Engineer: One aspartate on a strand of the target is held by three consecutive residues of an antibody loop. The target is a nuclear transport factor 2 family protein from Streptomycetaceae, and the binder is an Fv.

Target sequence: MGMDQVALEAALHDAEQRLQAAVRSGDAQALDLLLDDRVIYTGPDGSTMTKEEDLGAHRSRTLAVEVFDQQDLHVTVVDSTGITRVLAGLEGTAGGHPFKARLRYTRTWIHADGTWRVLAAHASAVPDLG

Starting Fv: VH: QVQLKQSDAELVKPGASVKISCKASGYTFTDYNMHWVKQKPEQGLDWIGYILTYSGYTKYNEKFKDKVTLTADKSSSTASMHLNSLTSEDSAVYFCKRGSFTDDYWGQGTTLTVSS VL: DILMTQSHKFMSTSVGDRVSITCKASQDIKNDLAWYQQKPGRSPKVLIYSRSKRHTGVPDRFTGSGSGTDFTLTISNVQSEDLTDYFCQQYLIYPYTFGVGTKLELK

Predicted starting complex, target first:
């Protein structure tokens, strides 16, 4: 693995952590910098959100993620494409209703202009194992 | 059921190296990070770092990066911590812990005593 | 590194009392705070996370409060099994850091 590859992987690890922190704080400004304008998020129920819908949900607090607790992370980088797969415990409110879930995310990231941005994301529900 | 079984207490001389192991059972080992924590007698806890058990990627607390190497062996479902160049300041109880704070599975602790 | 300060290393109380253990962060950690309980010879146990959320199985007599830099763990109706050590921990910024602990002991 070359030096560029190692640096890209380390940067993706850091970007994933910044995304998680931004989600926990509802920081739409930080999220705006971490999301590609083309991003589509697919939730565990199959519903989809565009970037503007996702940012809007955070700004309005119609989605408030109070806990995002990474249990595991897999990172893969191939050229300018990155994949993070995250197992996490989440808690918060959505549409005024409390939720508590364990989700596995797959996020596809693109590296351009010196930064990683999420291009696609999907979450699946995972039963509590213990 | 989830269990983390750590290796036995160690009594070692200054300057030596030691490996503390943490064998996981009752779950898919590569589905969870493994964290390591140091506790000196009558003191609080120090977070050492974690290892991503699937890839071997490690994140260290800077104060431990030159002292500690974390490894994971998928075939034996065992996470290990190697401490080098031991001094009396390394005498402590060391814990492995699965995942993070919403997941509450700990090893039983391994006491390391560094004595001349 | 974020310094977590528990101003009292020891606190005395009686069974049935209400006691509050404090923790101060050296900078704003939002609500990214956990409280741990540890009995002698045992591994730590998570009591509270996200400032005020009780972990599964933790009795209602344990409550967490505060935000930003000032946090409190309150134990109402103290039981004999509660006379042990308590640590706060921040998890906003790497490296995660702990308070030195507060030992709750019988008056």
């Amino acid at each position: 693995m070359g030096m560029d590859q190692v640096a890209l992987e380390a940067a993706l690890h850091d970007a994933e952590q910044r995304l998680q922190a931004a989600v926990r704080s509802g920081d739409a400004q930080a999220l705006d910098l971490l999301l590609d304008d083309r991003v589509i998020y697919t939730g565990p129920d199959g519903s989809t959100m565009t970037k503007e819908e996702d940012l809007g949900a955070h700004r309005s607090r119609t989605l408030a993620v109070e806990v995002f607790d990474q249990q595991d992370l897999h990172v893969t980088v191939v050229d300018s494409t990155g994949i993070t797969r995250v197992l996490a415990g989440l808690e918060g409110t959505a549409g005024g209703h409390p939720f508590k879930a364990r989700l596995r995310y797959t996020r596809t990231w693109i590296h351009a202009d010196g930064t990683w941005r999420v291009l696609a994301a999907h979450a699946s529900a995972v039963p509590d194992l213990g | 059921q989830v269990q983390l079984k750590q290796s036995d207490a160690e009594l070692v001389k200054p300057g030596a190296s030691v490996k503390i192991s943490c064998k996981a059972s009752g779950y898919t080992f590569t589905d969870y990070n493994m964290h390591w924590v140091k506790q000196k007698p009558e003191q609080g806890l120090d977070w050492i770092g974690y290892i991503l058990t699937y890839s071997g990627y490690t994140k260290y607390n800077e104060k431990f990066k030159d002292k500690v190497t974390l490894t994971a062996d998928k075939s034996s479902s065992t996470a290990s911590m190697h401490l080098n160049s031991l001094t009396s300041e390394d005498s402590a109880v060391y814990f492995c812990k699965r995942g993070s704070f919403t997941d509450d599975y700990w090893g039983q602790g391994t006491t390391l005593t560094v004595s001349s | 590194d974020i310094l977590m300060t528990q101003s009292h290393k020891f606190m005395s109380t009686s069974v049935g009392d209400r006691v509050s253990i404090t923790c101060k962060a050296s900078q704003d950690i939002k609500n990214d705070l956990a409280w741990y309980q540890q009995k002698p010879g045992r591994s730590p146990k998570v009591l509270i996370y996200s400032r005020s959320k009780r972990h599964t199985g933790v009795p209602d007599r344990f409550t967490g409060s505060g935000s930003g830099t000032d946090f409190t763990l309150t134990i109402s109706n103290v039981q004999s099994e509660d006379l042990t050590d308590y640590f706060c921990q921040q998890y906003l910024i790497y490296p995660y850091t702990f308070g030195v602990g507060t030992k709750l002991e019988l008056k």

Analyst: That is target Asp69, held by Ser100, Phe101 and Thr102 of the heavy chain, HC. LC is the light chain, and each chain is numbered sequentially. All structures and binding effects here are computed predictions, not laboratory measurements.

Engineer: The first step is LC p.Asn31Arg in CDR-L1, where asparagine has no steady contact. Is this predicted to be the better binder?

Analyst: No, predicted comparable, so the baseline, our best design so far, stays. Arginine lies against target Glu66, apparently adding little.

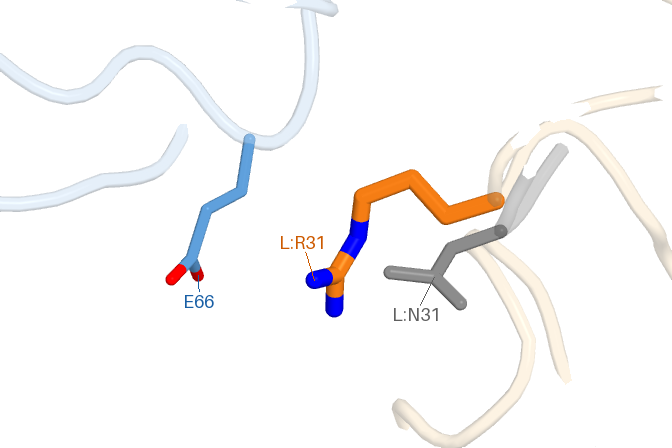
LC p.Asn31Arg near target Glu66, with the old side chain gray, the new one orange and target residues blue. The close-ups each come from a single predicted structure, whose polar contacts are dashed; the text goes by what most predictions agree on, which may be fewer bonds.

Engineer: LC Lys53 in CDR-L2 touches target Val67 and forms salt bridges with Glu66 and Glu91. How does p.Lys53Arg affect the bound state?

Analyst: It is predicted to be stabilised, making this the baseline. Arginine keeps both salt bridges, and its broader charged group may span the two glutamates more comfortably.

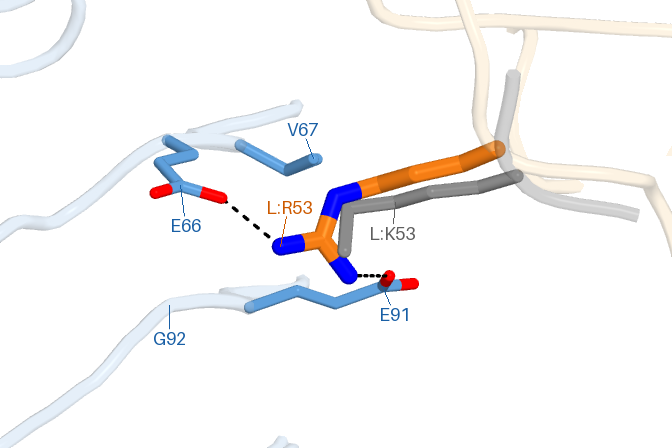
LC p.Lys53Arg with target Glu66, Val67, Glu91 and Gly92.

Engineer: LC Tyr49, a framework residue, rests on target Val67 and Glu91 and hydrogen-bonds to the latter. Does p.Tyr49Asn leave the target bound more firmly?

Analyst: No, far less firmly in the prediction. No reliable pose emerges. Asparagine is probably too short to replace either the ring's packing or its hydrogen bond.

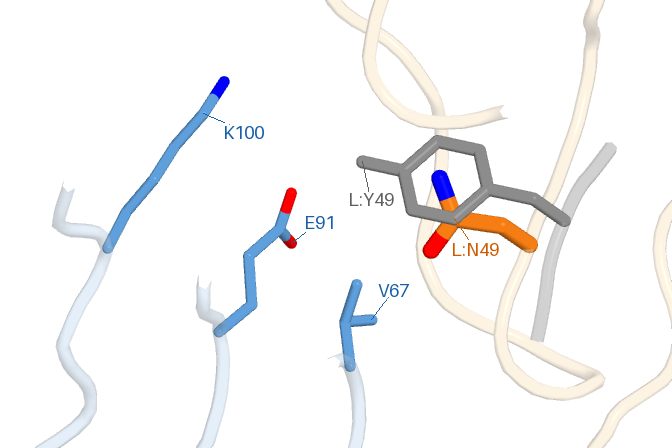
LC p.Tyr49Asn with target Val67, Glu91 and Lys100.

Engineer: Next come HC p.Tyr50Asn, HC p.Asp103Tyr and LC p.Asn31Arg together. Asp103 in CDR-H3 grazes target Gln71, and the other two lack steady contacts. Does the set favour binding?

Analyst: It is predicted to, and all three enter the baseline. HC Tyr103 lies against target Asp128 and Gly130, hydrogen-bonding to Asp128, while HC Tyr32 gains a bond to the Gly130 backbone. LC Arg31 forms a salt bridge with target Glu66, and HC Asn50 makes no lasting contact. Reaching the target's terminal loop may help, but no single mutation can take the credit.

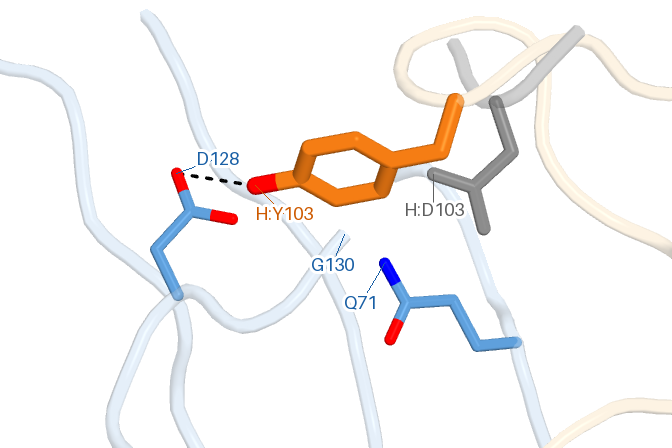
HC p.Asp103Tyr with target Gln71, Asp128 and Gly130.

Engineer: LC Arg53 bridges target Glu66 and Glu91. Is p.Arg53Ser predicted to bind better?

Analyst: No, predicted worse. Serine only brushes target Val67 and Glu91, and both salt bridges go. This acidic patch seems to want a long, positive side chain.

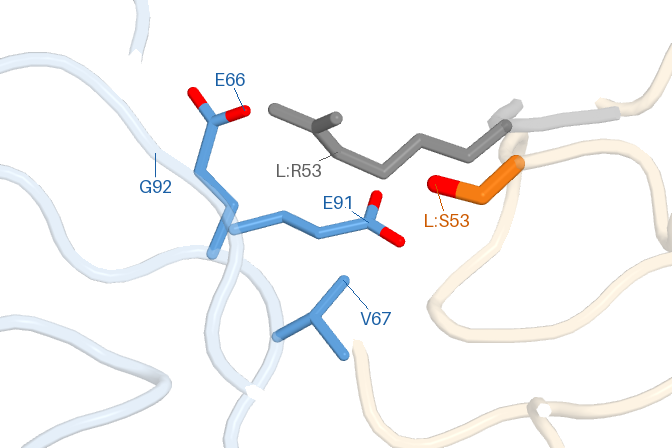
LC p.Arg53Ser with target Glu66, Val67, Glu91 and Gly92.

Engineer: HC Gly99 in CDR-H3 sits lightly against target Gln70 and Gln71. What does p.Gly99Ile do to the bound state?

Analyst: The model has it destabilised. Isoleucine packs against target Gln71, but HC Asp31 loses target Leu87 and HC Tyr32 loses its Gly130 bond. The bulk may displace neighbouring CDR-H1.

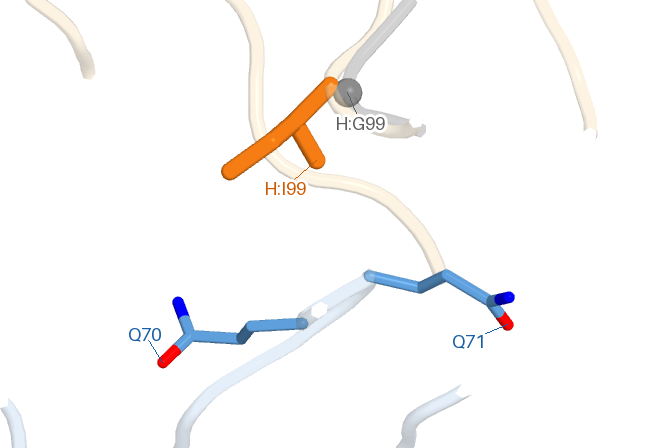
HC p.Gly99Ile with target Gln70 and Gln71.

Engineer: HC Tyr54 in CDR-H2 leans on target His74. Is the target held more firmly with p.Tyr54Trp?

Analyst: No, just as firmly by prediction, so tyrosine stays. Tryptophan meets the same histidine, and the larger ring finds no new partner.

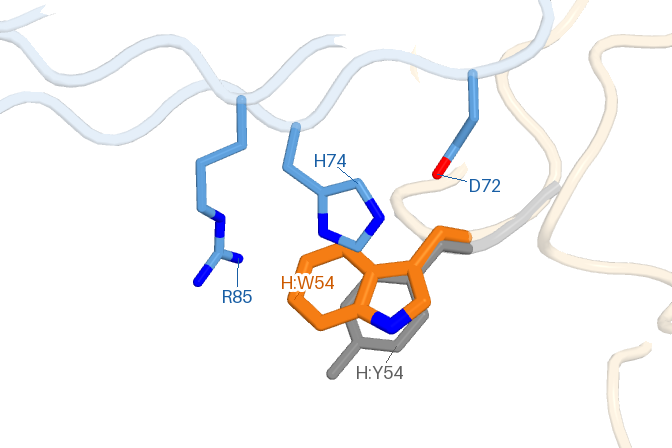
HC p.Tyr54Trp with target Asp72, His74 and Arg85.

Engineer: HC Tyr32 in CDR-H1 packs against target Gln71 and hydrogen-bonds to Arg102 and the Gly130 backbone. Does p.Tyr32Gln favour or disfavour binding?

Analyst: It strongly disfavours predicted binding. Glutamine keeps the Gln71 contact but makes neither hydrogen bond. The rigid ring probably places its hydroxyl where a shorter, flexible amide cannot follow.

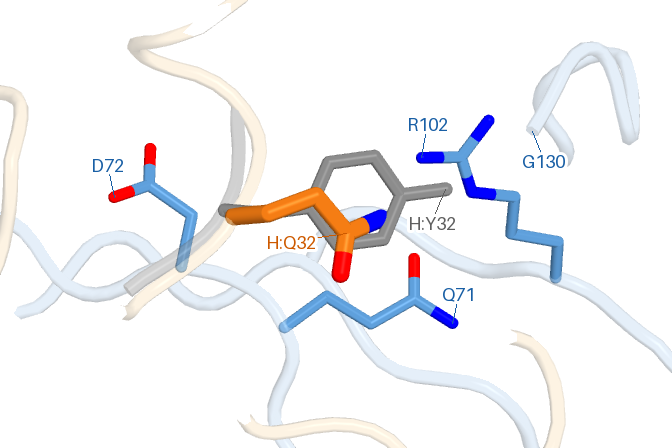
HC p.Tyr32Gln with target Gln71, Asp72, Arg102 and Gly130.

Engineer: HC Leu52 in CDR-H2 contacts target Leu73. Is p.Leu52Asn expected to be the better binder?

Analyst: No, it is expected to be worse. Asparagine hydrogen-bonds to the Leu73 backbone, while HC Tyr32 loses its bond to target Gly130. The polar contact seems a poor exchange for hydrophobic packing.

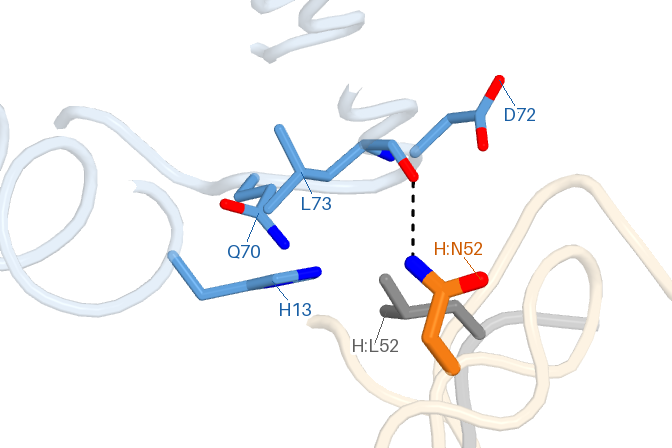
HC p.Leu52Asn with target His13, Gln70, Asp72 and Leu73.

Engineer: This step combines HC p.Asp31Gly, p.Phe101Ile and p.Tyr103Ser. The original residues touch target Leu87, Asp69, and Asp128 with Gly130, respectively. How does the bound state fare?

Analyst: It is destabilised in the model. HC Ile101 keeps the packing and backbone bond with target Asp69, and HC Thr102 adds packing there. But HC Gly31 only skims target Gln71 and Asp72, HC Ser103 only skims Asp69, and HC Tyr32 lets go of Gly130. Losing the terminal loop may matter, though the three effects cannot be separated.

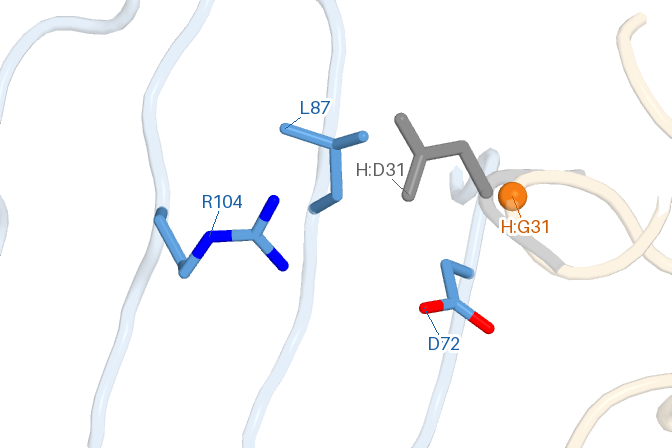
HC p.Asp31Gly with target Asp72, Leu87 and Arg104.

Engineer: HC Phe101 packs against target Asp69 and bonds to it through its own backbone. Does p.Phe101Met alone tighten the hold?

Analyst: No, the predicted hold is just as firm, and phenylalanine stays. The packing goes but the backbone bond survives, suggesting the main chain matters more here.

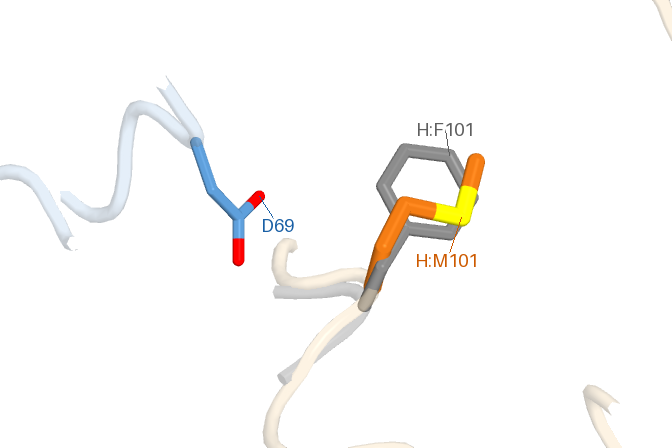
HC p.Phe101Met with target Asp69.

Engineer: HC Tyr103 lies on target Asp128 and Gly130, hydrogen-bonding to Asp128. Does p.Tyr103Phe favour or disfavour binding?

Analyst: Neither, as computed, so the baseline keeps tyrosine. Phenylalanine preserves both packing contacts without the hydrogen bond, so the hydroxyl looks dispensable.

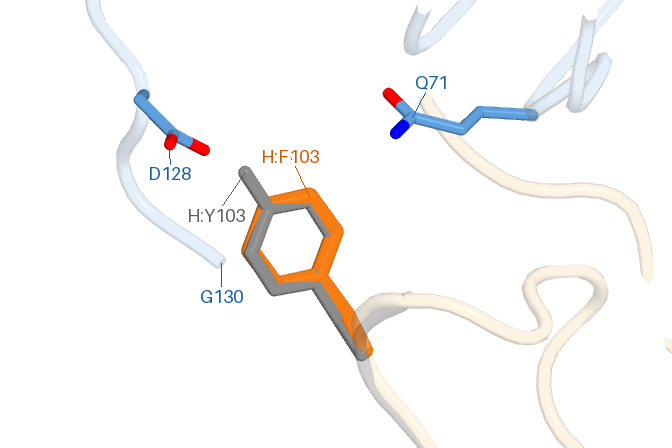
HC p.Tyr103Phe with target Gln71, Asp128 and Gly130.

Engineer: Now take HC p.Tyr57Thr, HC p.Tyr103Ile and LC p.Ser50Lys. Tyr57 rests on target His13, Tyr103 on the terminal loop, and Ser50 bonds to the target Glu66 backbone. Is this variant predicted to bind better?

Analyst: No, predicted far worse, with no dependable placement on the target. Removing two rings and lengthening a small hydrogen-bonding residue could each contribute, but the cause is unresolved.

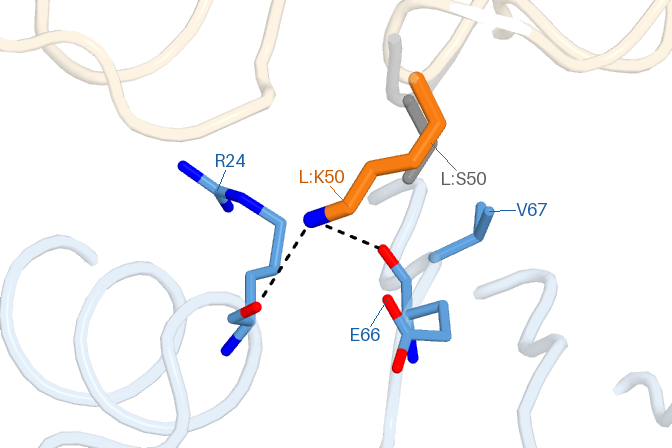
LC p.Ser50Lys with target Arg24, Glu66 and Val67.

Engineer: HC Ser55 in CDR-H2 has no regular partner on the target. What is the impact of p.Ser55Asn on the bound state?

Analyst: It is predicted to be destabilised. Asparagine just reaches target Val75, and HC Tyr32 loses its Gly130 bond. These contacts do not explain how the two changes are linked.

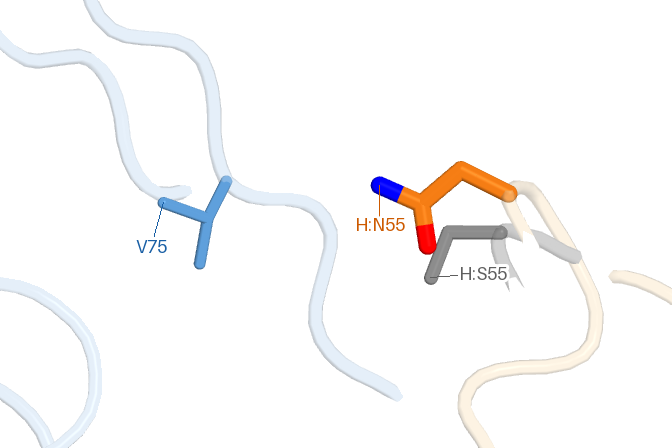
HC p.Ser55Asn with target Val75.

Engineer: HC Asn33 in CDR-H1 pairs backbone to backbone with target Gln71. Is the target bound more firmly after p.Asn33Asp?

Analyst: Yes, more firmly in the prediction, and this becomes the baseline. Aspartate keeps the pairing and adds a hydrogen bond to target Gln70. That plausibly outweighs the like charge of nearby target Asp72 and the loss of HC Asp31's contact with Leu87.

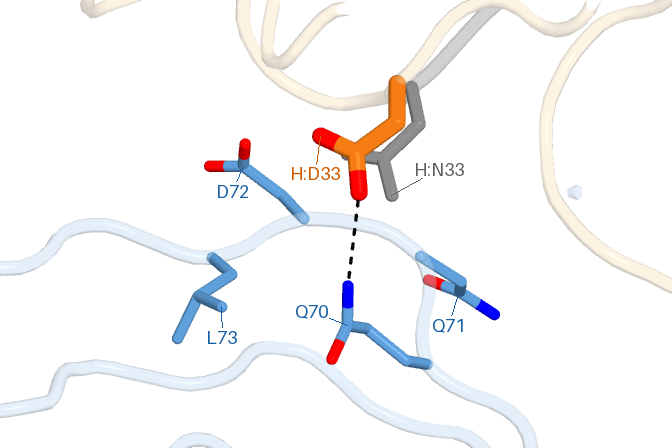
HC p.Asn33Asp with target Gln70, Gln71, Asp72 and Leu73.

Engineer: HC Tyr54 still leans on target His74. Does p.Tyr54Asn favour or disfavour binding?

Analyst: It is predicted to do neither, so tyrosine remains. Asparagine still touches His74 and hydrogen-bonds to target Asp72 and the Leu73 backbone, perhaps compensating for the missing ring.

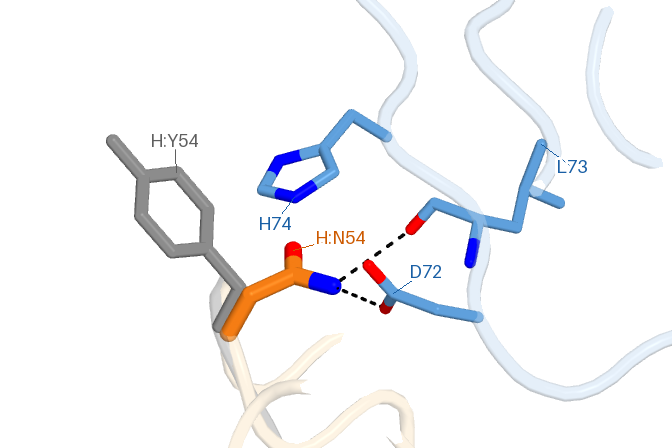
HC p.Tyr54Asn with target Asp72, Leu73 and His74.

Engineer: Which design comes out best overall?

Analyst: The one carrying HC p.Asn33Asp, p.Tyr50Asn and p.Asp103Tyr with LC p.Asn31Arg and p.Lys53Arg. It is predicted to bind far better than the start, with a confidently modelled interface.

Final Fv: VH: QVQLKQSDAELVKPGASVKISCKASGYTFTDYDMHWVKQKPEQGLDWIGNILTYSGYTKYNEKFKDKVTLTADKSSSTASMHLNSLTSEDSAVYFCKRGSFTYDYWGQGTTLTVSS VL: DILMTQSHKFMSTSVGDRVSITCKASQDIKRDLAWYQQKPGRSPKVLIYSRSRRHTGVPDRFTGSGSGTDFTLTISNVQSEDLTDYFCQQYLIYPYTFGVGTKLELK

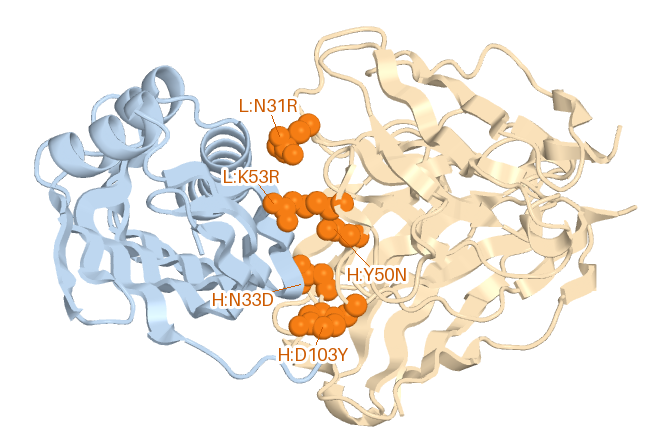
The final complex, with the target pale blue, the binder pale orange and side chains that differ from the start as orange spheres.

Engineer: So what does this target want from a binder?

Analyst: The predictions favour hydrogen bonds along the target strand from Asp69 to Gln71, supplied by HC residues 100 to 102 and Asp33. They favour tyrosine at HC 32, reaching target Arg102 and Gly130, and at LC 49, against Val67 and Glu91. Those two glutamates, Glu66 and Glu91, suit arginine at LC 53, while target Leu73 suits a hydrophobic partner at HC 52.

Either tyrosine or phenylalanine serves at HC 103, and HC 54 and 101 tolerate the substitutions tried. The predictions argue against adding bulk at HC 99 or 55, removing the charge at LC 53 and, above all, replacing HC Tyr32 or LC Tyr49 with an amide side chain.